Interviewer: The starting design is an antibody Fv against the iron transporter FeoA from Endozoicomonas.

Starting design: VH: QVQLVQSGAEVKKPGASVKVSCKASGYTFTSHWMHWVRQAPGQGLEWMGYIFPENGFAKYNEKFRGKATMTSDTSASTAYMELSSLRSDDTAVYYCARTDLETGAMGYWGQGTTVTVSS VL: DIVMTQSPSTLSASVGDRVTITCKASQDSDTFLAWYQQKPGKAPKLLISDDDKLQSGVPSRFSGSGSGTEFTLTISSLQPDDFATYFCQQHYNSRWTFGQGTKLEIK

Target: MTVTLGDLQTGEKAQVSAFKKAGSAYRRKLLAMGLTPGTCFTVCRVAPLGDPIQLQVRGFQLSLRRHEAAAVEVTRL

How does the antibody sit on FeoA?

Designer: The prediction finds no reliable placement for it. All structures and outcomes here are computed rather than measured. Antibody residues are marked HC or LC, for heavy or light chain, and numbered sequentially along each chain. Unmarked residues belong to FeoA.

Interviewer: The first trial puts tryptophan in place of LC Asp50 and tyrosine in place of LC Trp96. What happens?

Designer: It underperforms in silico against the parent, meaning the best design so far, here the starting one. CDR-L2 trades a negative charge for bulk, and CDR-L3 gets a smaller aromatic ring. Neither design docks convincingly, so contacts cannot explain the result.

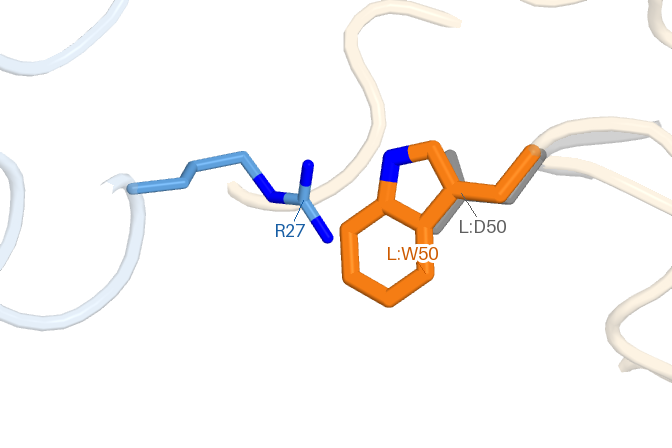
Tryptophan in place of LC Asp50 near Arg27, with the old side chain gray, the new one orange and the target blue. Each close-up shows one of several predicted models, with close polar atoms joined by dashes; some don't hold up in repeat predictions, and the text doesn't count them.

Interviewer: What about tyrosine in place of HC Ser31 and histidine in place of LC Trp96?

Designer: Predicted affinity falls. CDR-H1 gains an aromatic ring while the one in CDR-L3 becomes smaller and more polar, but there is still no settled interface to interpret.

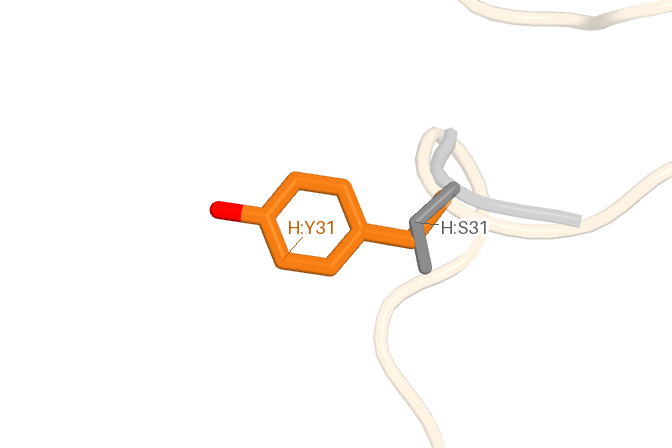
Tyrosine in place of HC Ser31, with the old binder overlaid on the new pose and no target residue close enough to draw.

Interviewer: And histidine in place of HC Phe57, with methionine in place of LC Asn93?

Designer: This also underperforms in silico. CDR-H2 becomes more polar and CDR-L3 loses an amide capable of hydrogen bonding. With the placement unresolved, the cause is unclear.

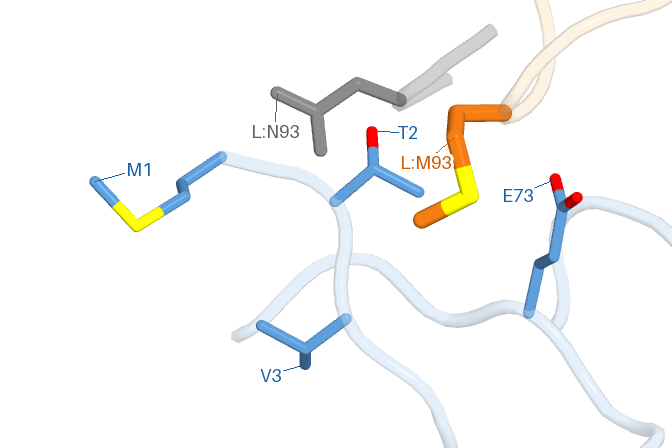
Methionine in place of LC Asn93, with target Met1, Thr2, Val3 and Glu73.

Interviewer: How about asparagine in place of HC Gly104 and tyrosine in place of LC Trp96?

Designer: Predicted affinity rises sharply, and both swaps enter the parent. The antibody now takes a defined position, with HC Asn104 in CDR-H3 resting against Ala18. LC Tyr96 makes no consistent target contact. Replacing a flexible glycine may steady the loop, and the tyrosine may help indirectly, but neither swap is tested alone.

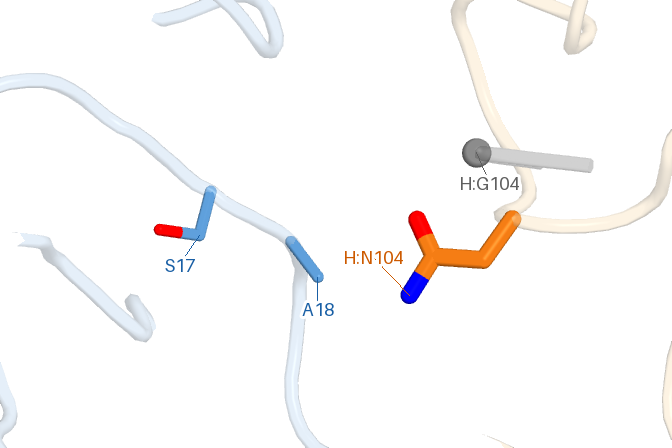
Asparagine in place of HC Gly104, with target Ser17 and Ala18.

Interviewer: What comes of serine in place of HC Glu102 and glycine in place of LC Ser94?

Designer: The pair underperforms the new parent in silico. HC Glu102 lies against Arg27 and Leu31 and forms a salt bridge with Arg27, whereas serine offers only a backbone hydrogen bond to that arginine. LC Ser94 hydrogen-bonds to Ser17 and, through its backbone, to Glu73, while glycine just grazes Glu73. These losses probably outweigh new packing between HC Trp33 and Ser17.

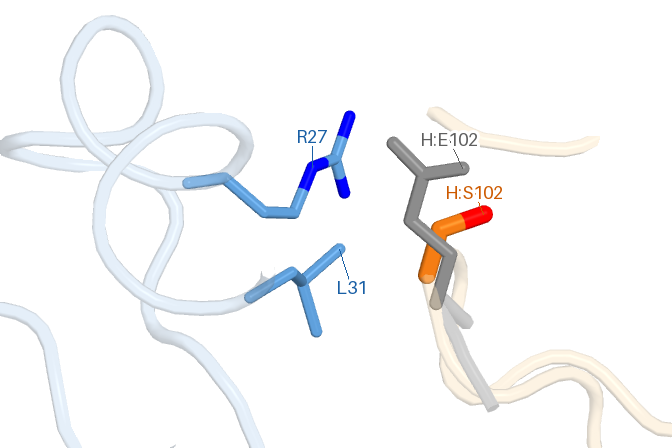
Serine in place of HC Glu102, with target Arg27 and Leu31.

Interviewer: And glycine in place of LC Asp30, with alanine in place of LC Thr31?

Designer: Predicted affinity falls steeply. LC Asp30, in CDR-L1, fits against Lys20 and Ala22, pairing with the lysine's charge and hydrogen-bonding to the alanine's backbone. Glycine keeps only the backbone-to-backbone bond with Lys21. LC position 31 skims Lys21 either way, and LC Ser94 gains a hydrogen bond to Thr75. Removing an acid beside this basic loop seems the likelier cause, though the swaps are not separated.

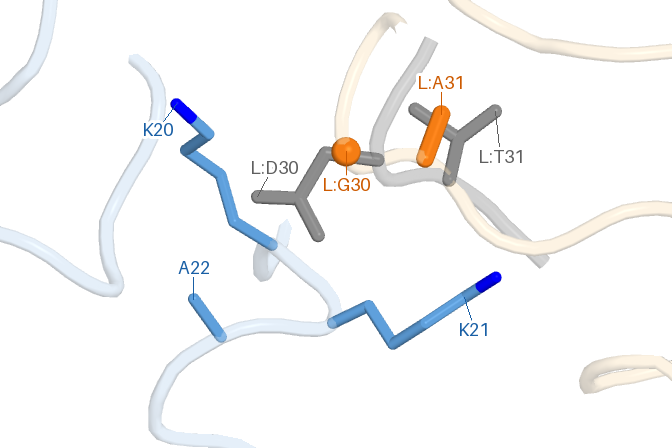
Glycine in place of LC Asp30 and alanine in place of LC Thr31, with target Lys20, Lys21 and Ala22.

Interviewer: What about glycine in place of LC Thr31 and arginine in place of LC Tyr92?

Designer: The design underperforms badly in silico and no longer has a reliable placement. In the parent, LC Thr31 only brushes Lys21, and LC Tyr92 lightly meets Met1, Thr2 and Glu73. Such faint contacts do not explain the drop. A looser CDR-L1 or added positive charge near a basic surface might contribute.

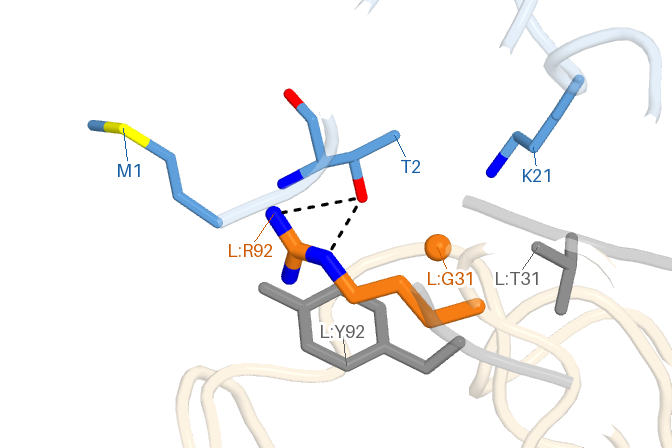
Arginine in place of LC Tyr92 and glycine in place of LC Thr31, with target Met1, Thr2 and Lys21.

Interviewer: How does tyrosine in place of HC Phe57 fare alongside methionine in place of LC Thr31?

Designer: There is a large fall in predicted affinity, and the docking again becomes uncertain. The parent's HC Phe57 leans on Thr75, where an extra hydroxyl might fit poorly. Losing the branched LC Thr31 might also alter its loop, despite its marginal contact with Lys21. Both ideas are conjecture.

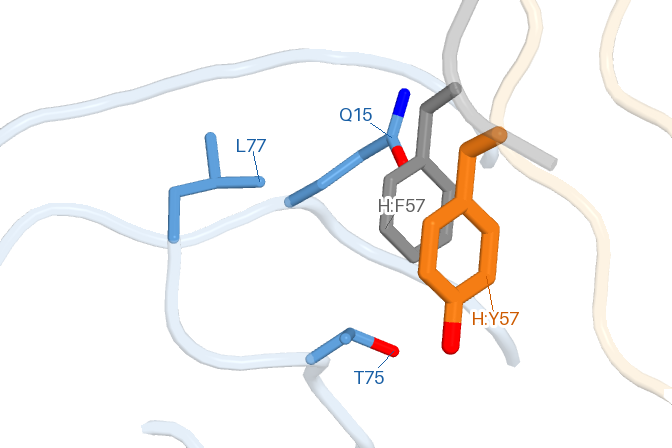
Tyrosine in place of HC Phe57, with target Gln15, Thr75 and Leu77.

Interviewer: And tryptophan in place of LC Phe32, with asparagine in place of LC His91?

Designer: Predicted affinity falls. The larger ring keeps the packing against Lys21 and Ser24 and also reaches Arg27. However, LC His91's hydrogen bond to Glu73 disappears, with asparagine only grazing Ala18, and LC Asp30 loses its salt bridge to Lys20. The extra packing apparently cannot repay those polar losses.

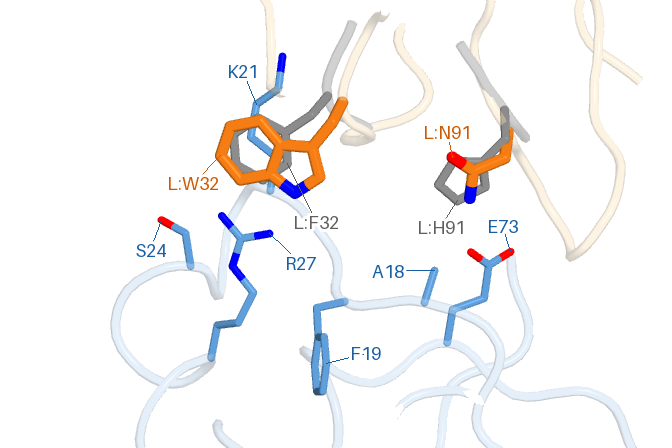
Tryptophan in place of LC Phe32 and asparagine in place of LC His91, with target Ala18, Lys21, Ser24, Arg27 and Glu73.

Interviewer: What follows from valine in place of HC Phe52 and serine in place of LC Asn93?

Designer: In silico, it underperforms the parent. HC Phe52 covers Gly38, whose lack of a side chain lets a flat ring approach closely, while valine scarcely reaches Gly38 or Gln15. Serine loses LC Asn93's hydrogen bonds to Glu73 and the backbone of Met1 and Thr2. LC Tyr92 picks up contacts with Met1 and Thr2, and HC Trp33 shifts from Gln15 to Ser17, but HC Glu102 loses its Arg27 packing and LC Ser94 its Glu73 bond. Both replacements may simply be too short.

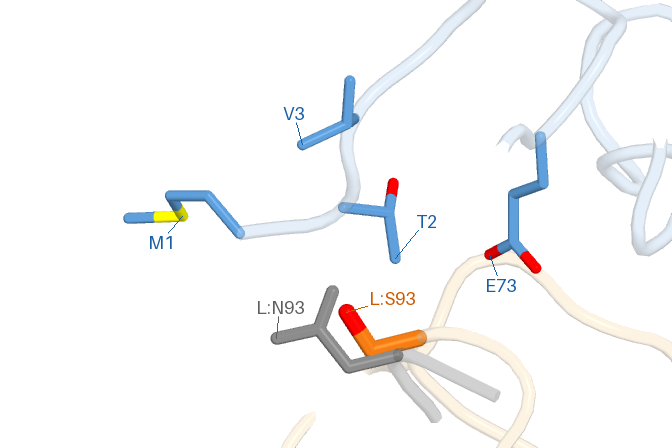
Serine in place of LC Asn93, with target Met1, Thr2, Val3 and Glu73.

Interviewer: How about glutamine in place of HC Trp33 and tryptophan in place of LC Phe32?

Designer: Predicted affinity is essentially unchanged, so the parent stays. HC Trp33, in CDR-H1, presses against Gln15, Pro37 and Gly38, whereas glutamine only skims Ser17, Pro37 and Gly38. LC Trp32 meets Lys21 and Ser24, as phenylalanine does. HC Tyr50 gains a hydrogen bond to Gln15, and HC Phe57 moves there from Thr75, perhaps compensating for the missing ring.

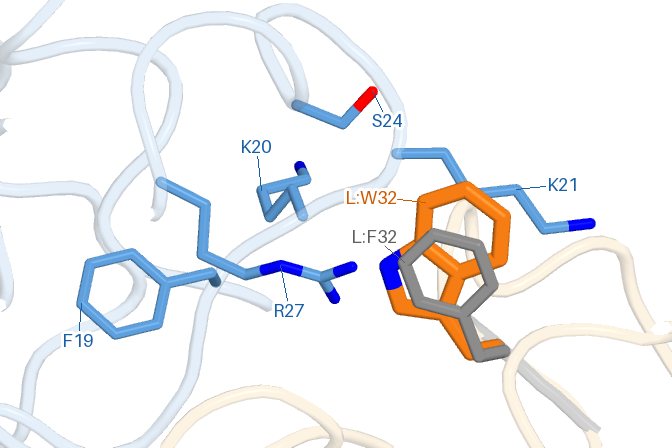
Tryptophan in place of LC Phe32, with target Phe19, Lys20, Lys21, Ser24 and Arg27.

Interviewer: And glutamine in place of HC Trp33, with leucine in place of HC Phe57?

Designer: This outperforms the parent in silico, and both swaps carry forward. HC Gln33 keeps only the Pro37 packing, and HC Leu57 gives up Thr75 to brush Gln15 and Cys40. LC Ser94 also loses its backbone bond to Glu73. The gains lie elsewhere in CDR-H2: HC Phe52 reaches Thr39, HC Glu54 settles against Arg58, and HC Asn55 hydrogen-bonds to the Gly38 backbone. Trimming both bulky rings may let this loop seat better.

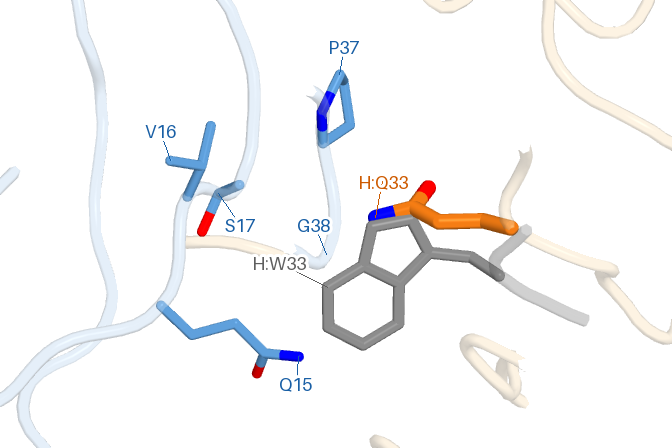
Glutamine in place of HC Trp33, with target Gln15, Val16, Ser17, Pro37 and Gly38.

Interviewer: What happens with aspartate in place of HC Asn55 and lysine in place of LC Tyr92?

Designer: Predicted affinity falls a long way. Aspartate lacks asparagine's side-chain hydrogen-bond donor, and it bonds to Gln15 instead of the Gly38 backbone. LC Tyr92 bonds to the Met1 backbone in this parent, while lysine merely grazes Thr2 and Glu73. Heavy-chain packing against Pro37, Thr39 and Arg58 also goes. New links from HC Glu102 to Arg27 and HC Asn104 to Ser17 seem too little to compensate.

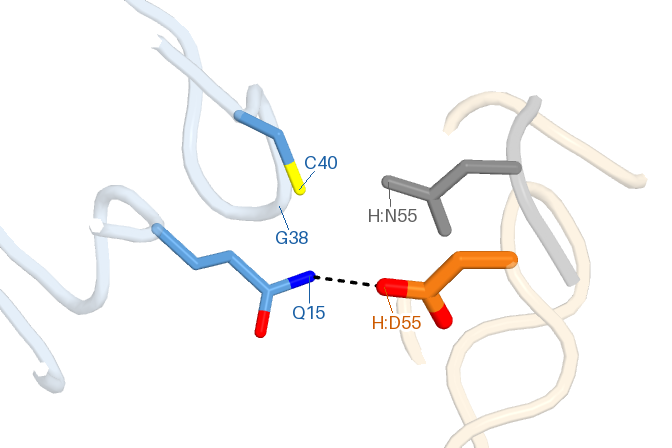
Aspartate in place of HC Asn55, with target Gln15, Gly38 and Cys40.

Interviewer: And valine in place of HC Glu102, with aspartate in place of LC Thr31?

Designer: It underperforms in silico by a wide margin. Valine retains the backbone bond to Arg27 and packing against Arg27 and Leu31, but loses Arg28, the glutamate's salt-bridge partner in this parent. LC Asp31, like threonine, hardly meets Lys21. HC Gln33 shifts from Pro37 to Ser17, HC Phe52 shifts from Thr39 to Pro37, and HC Glu54 loses its Arg58 packing. Together with the serine trial, this suggests charge matters at HC position 102, although each trial includes another swap.

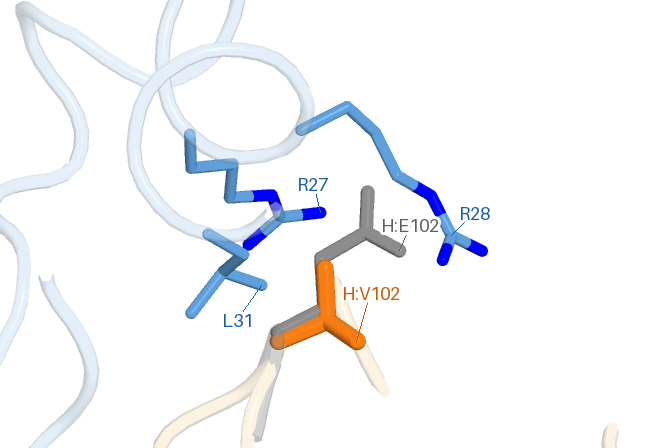
Valine in place of HC Glu102, with target Arg27, Arg28 and Leu31.

Interviewer: What about tryptophan in place of HC Phe52 and asparagine in place of HC Thr103?

Designer: Predicted affinity falls sharply. Tryptophan spreads over Gln15, Pro37 and Gly38 but leaves Thr39, while HC position 103 only brushes Arg27 either way. HC Gln33 loses Pro37, HC Asn55 loses its Gly38 bond, and HC Leu101 moves from Leu31 to Pro37. Although HC Asn104 gains a bond to the Ser17 backbone, the bigger ring may be displacing useful neighbours.

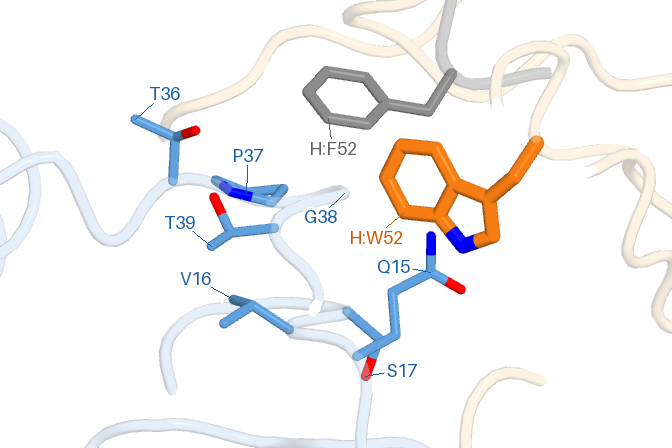
Tryptophan in place of HC Phe52, with target Gln15, Pro37, Gly38 and Thr39 among the residues drawn.

Interviewer: Which design comes out best overall?

Designer: The one with glutamine in place of HC Trp33, leucine in place of HC Phe57, asparagine in place of HC Gly104 and tyrosine in place of LC Trp96. It far outperforms the start in silico, and its interface is predicted with moderate confidence.

Final design: VH: QVQLVQSGAEVKKPGASVKVSCKASGYTFTSHQMHWVRQAPGQGLEWMGYIFPENGLAKYNEKFRGKATMTSDTSASTAYMELSSLRSDDTAVYYCARTDLETNAMGYWGQGTTVTVSS VL: DIVMTQSPSTLSASVGDRVTITCKASQDSDTFLAWYQQKPGKAPKLLISDDDKLQSGVPSRFSGSGSGTEFTLTISSLQPDDFATYFCQQHYNSRYTFGQGTKLEIK

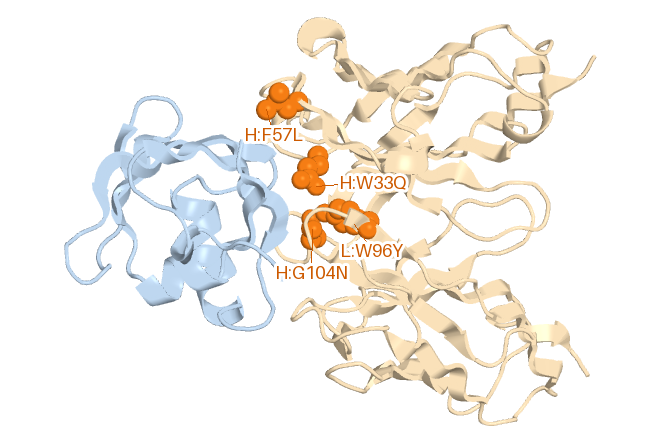
The whole final complex, with FeoA pale blue, the antibody pale orange and side chains that differ from the start as orange spheres.

Interviewer: So what does this target want from a binder?

Designer: The predictions favor acids facing FeoA's basic residues: LC Asp30 at Lys20, LC Asp51 at Lys21, LC Asp50 at Arg27, HC Glu102 at Arg28 and HC Glu54 at Arg58. For packing, they favor moderately sized rings, with HC Phe52 over Gly38 and Thr39 and LC Phe32 against Lys21 and Ser24. Smaller side chains fill in, with HC Gln33 on Pro37, HC Asn104 on Ala18 and hydrophobic HC Leu101 on Leu31 in the helix.

They also favor hydrogen-bonding groups: the neutral amide of HC Asn55 at the Gly38 backbone, and the stretch from LC His91 to LC Ser94 at Met1, Ser17, Glu73 and Thr75.

Because the swaps come in pairs, the cautions are inferences. The predictions argue against removing the interface acids, shrinking or enlarging HC Phe52, shortening the hydrogen-bonding CDR-L3 residues, or putting charge at HC Asn55 and LC Tyr92. They also favor keeping LC Thr31, since every trial that replaces it shows a large fall in predicted affinity, however little it touches the target.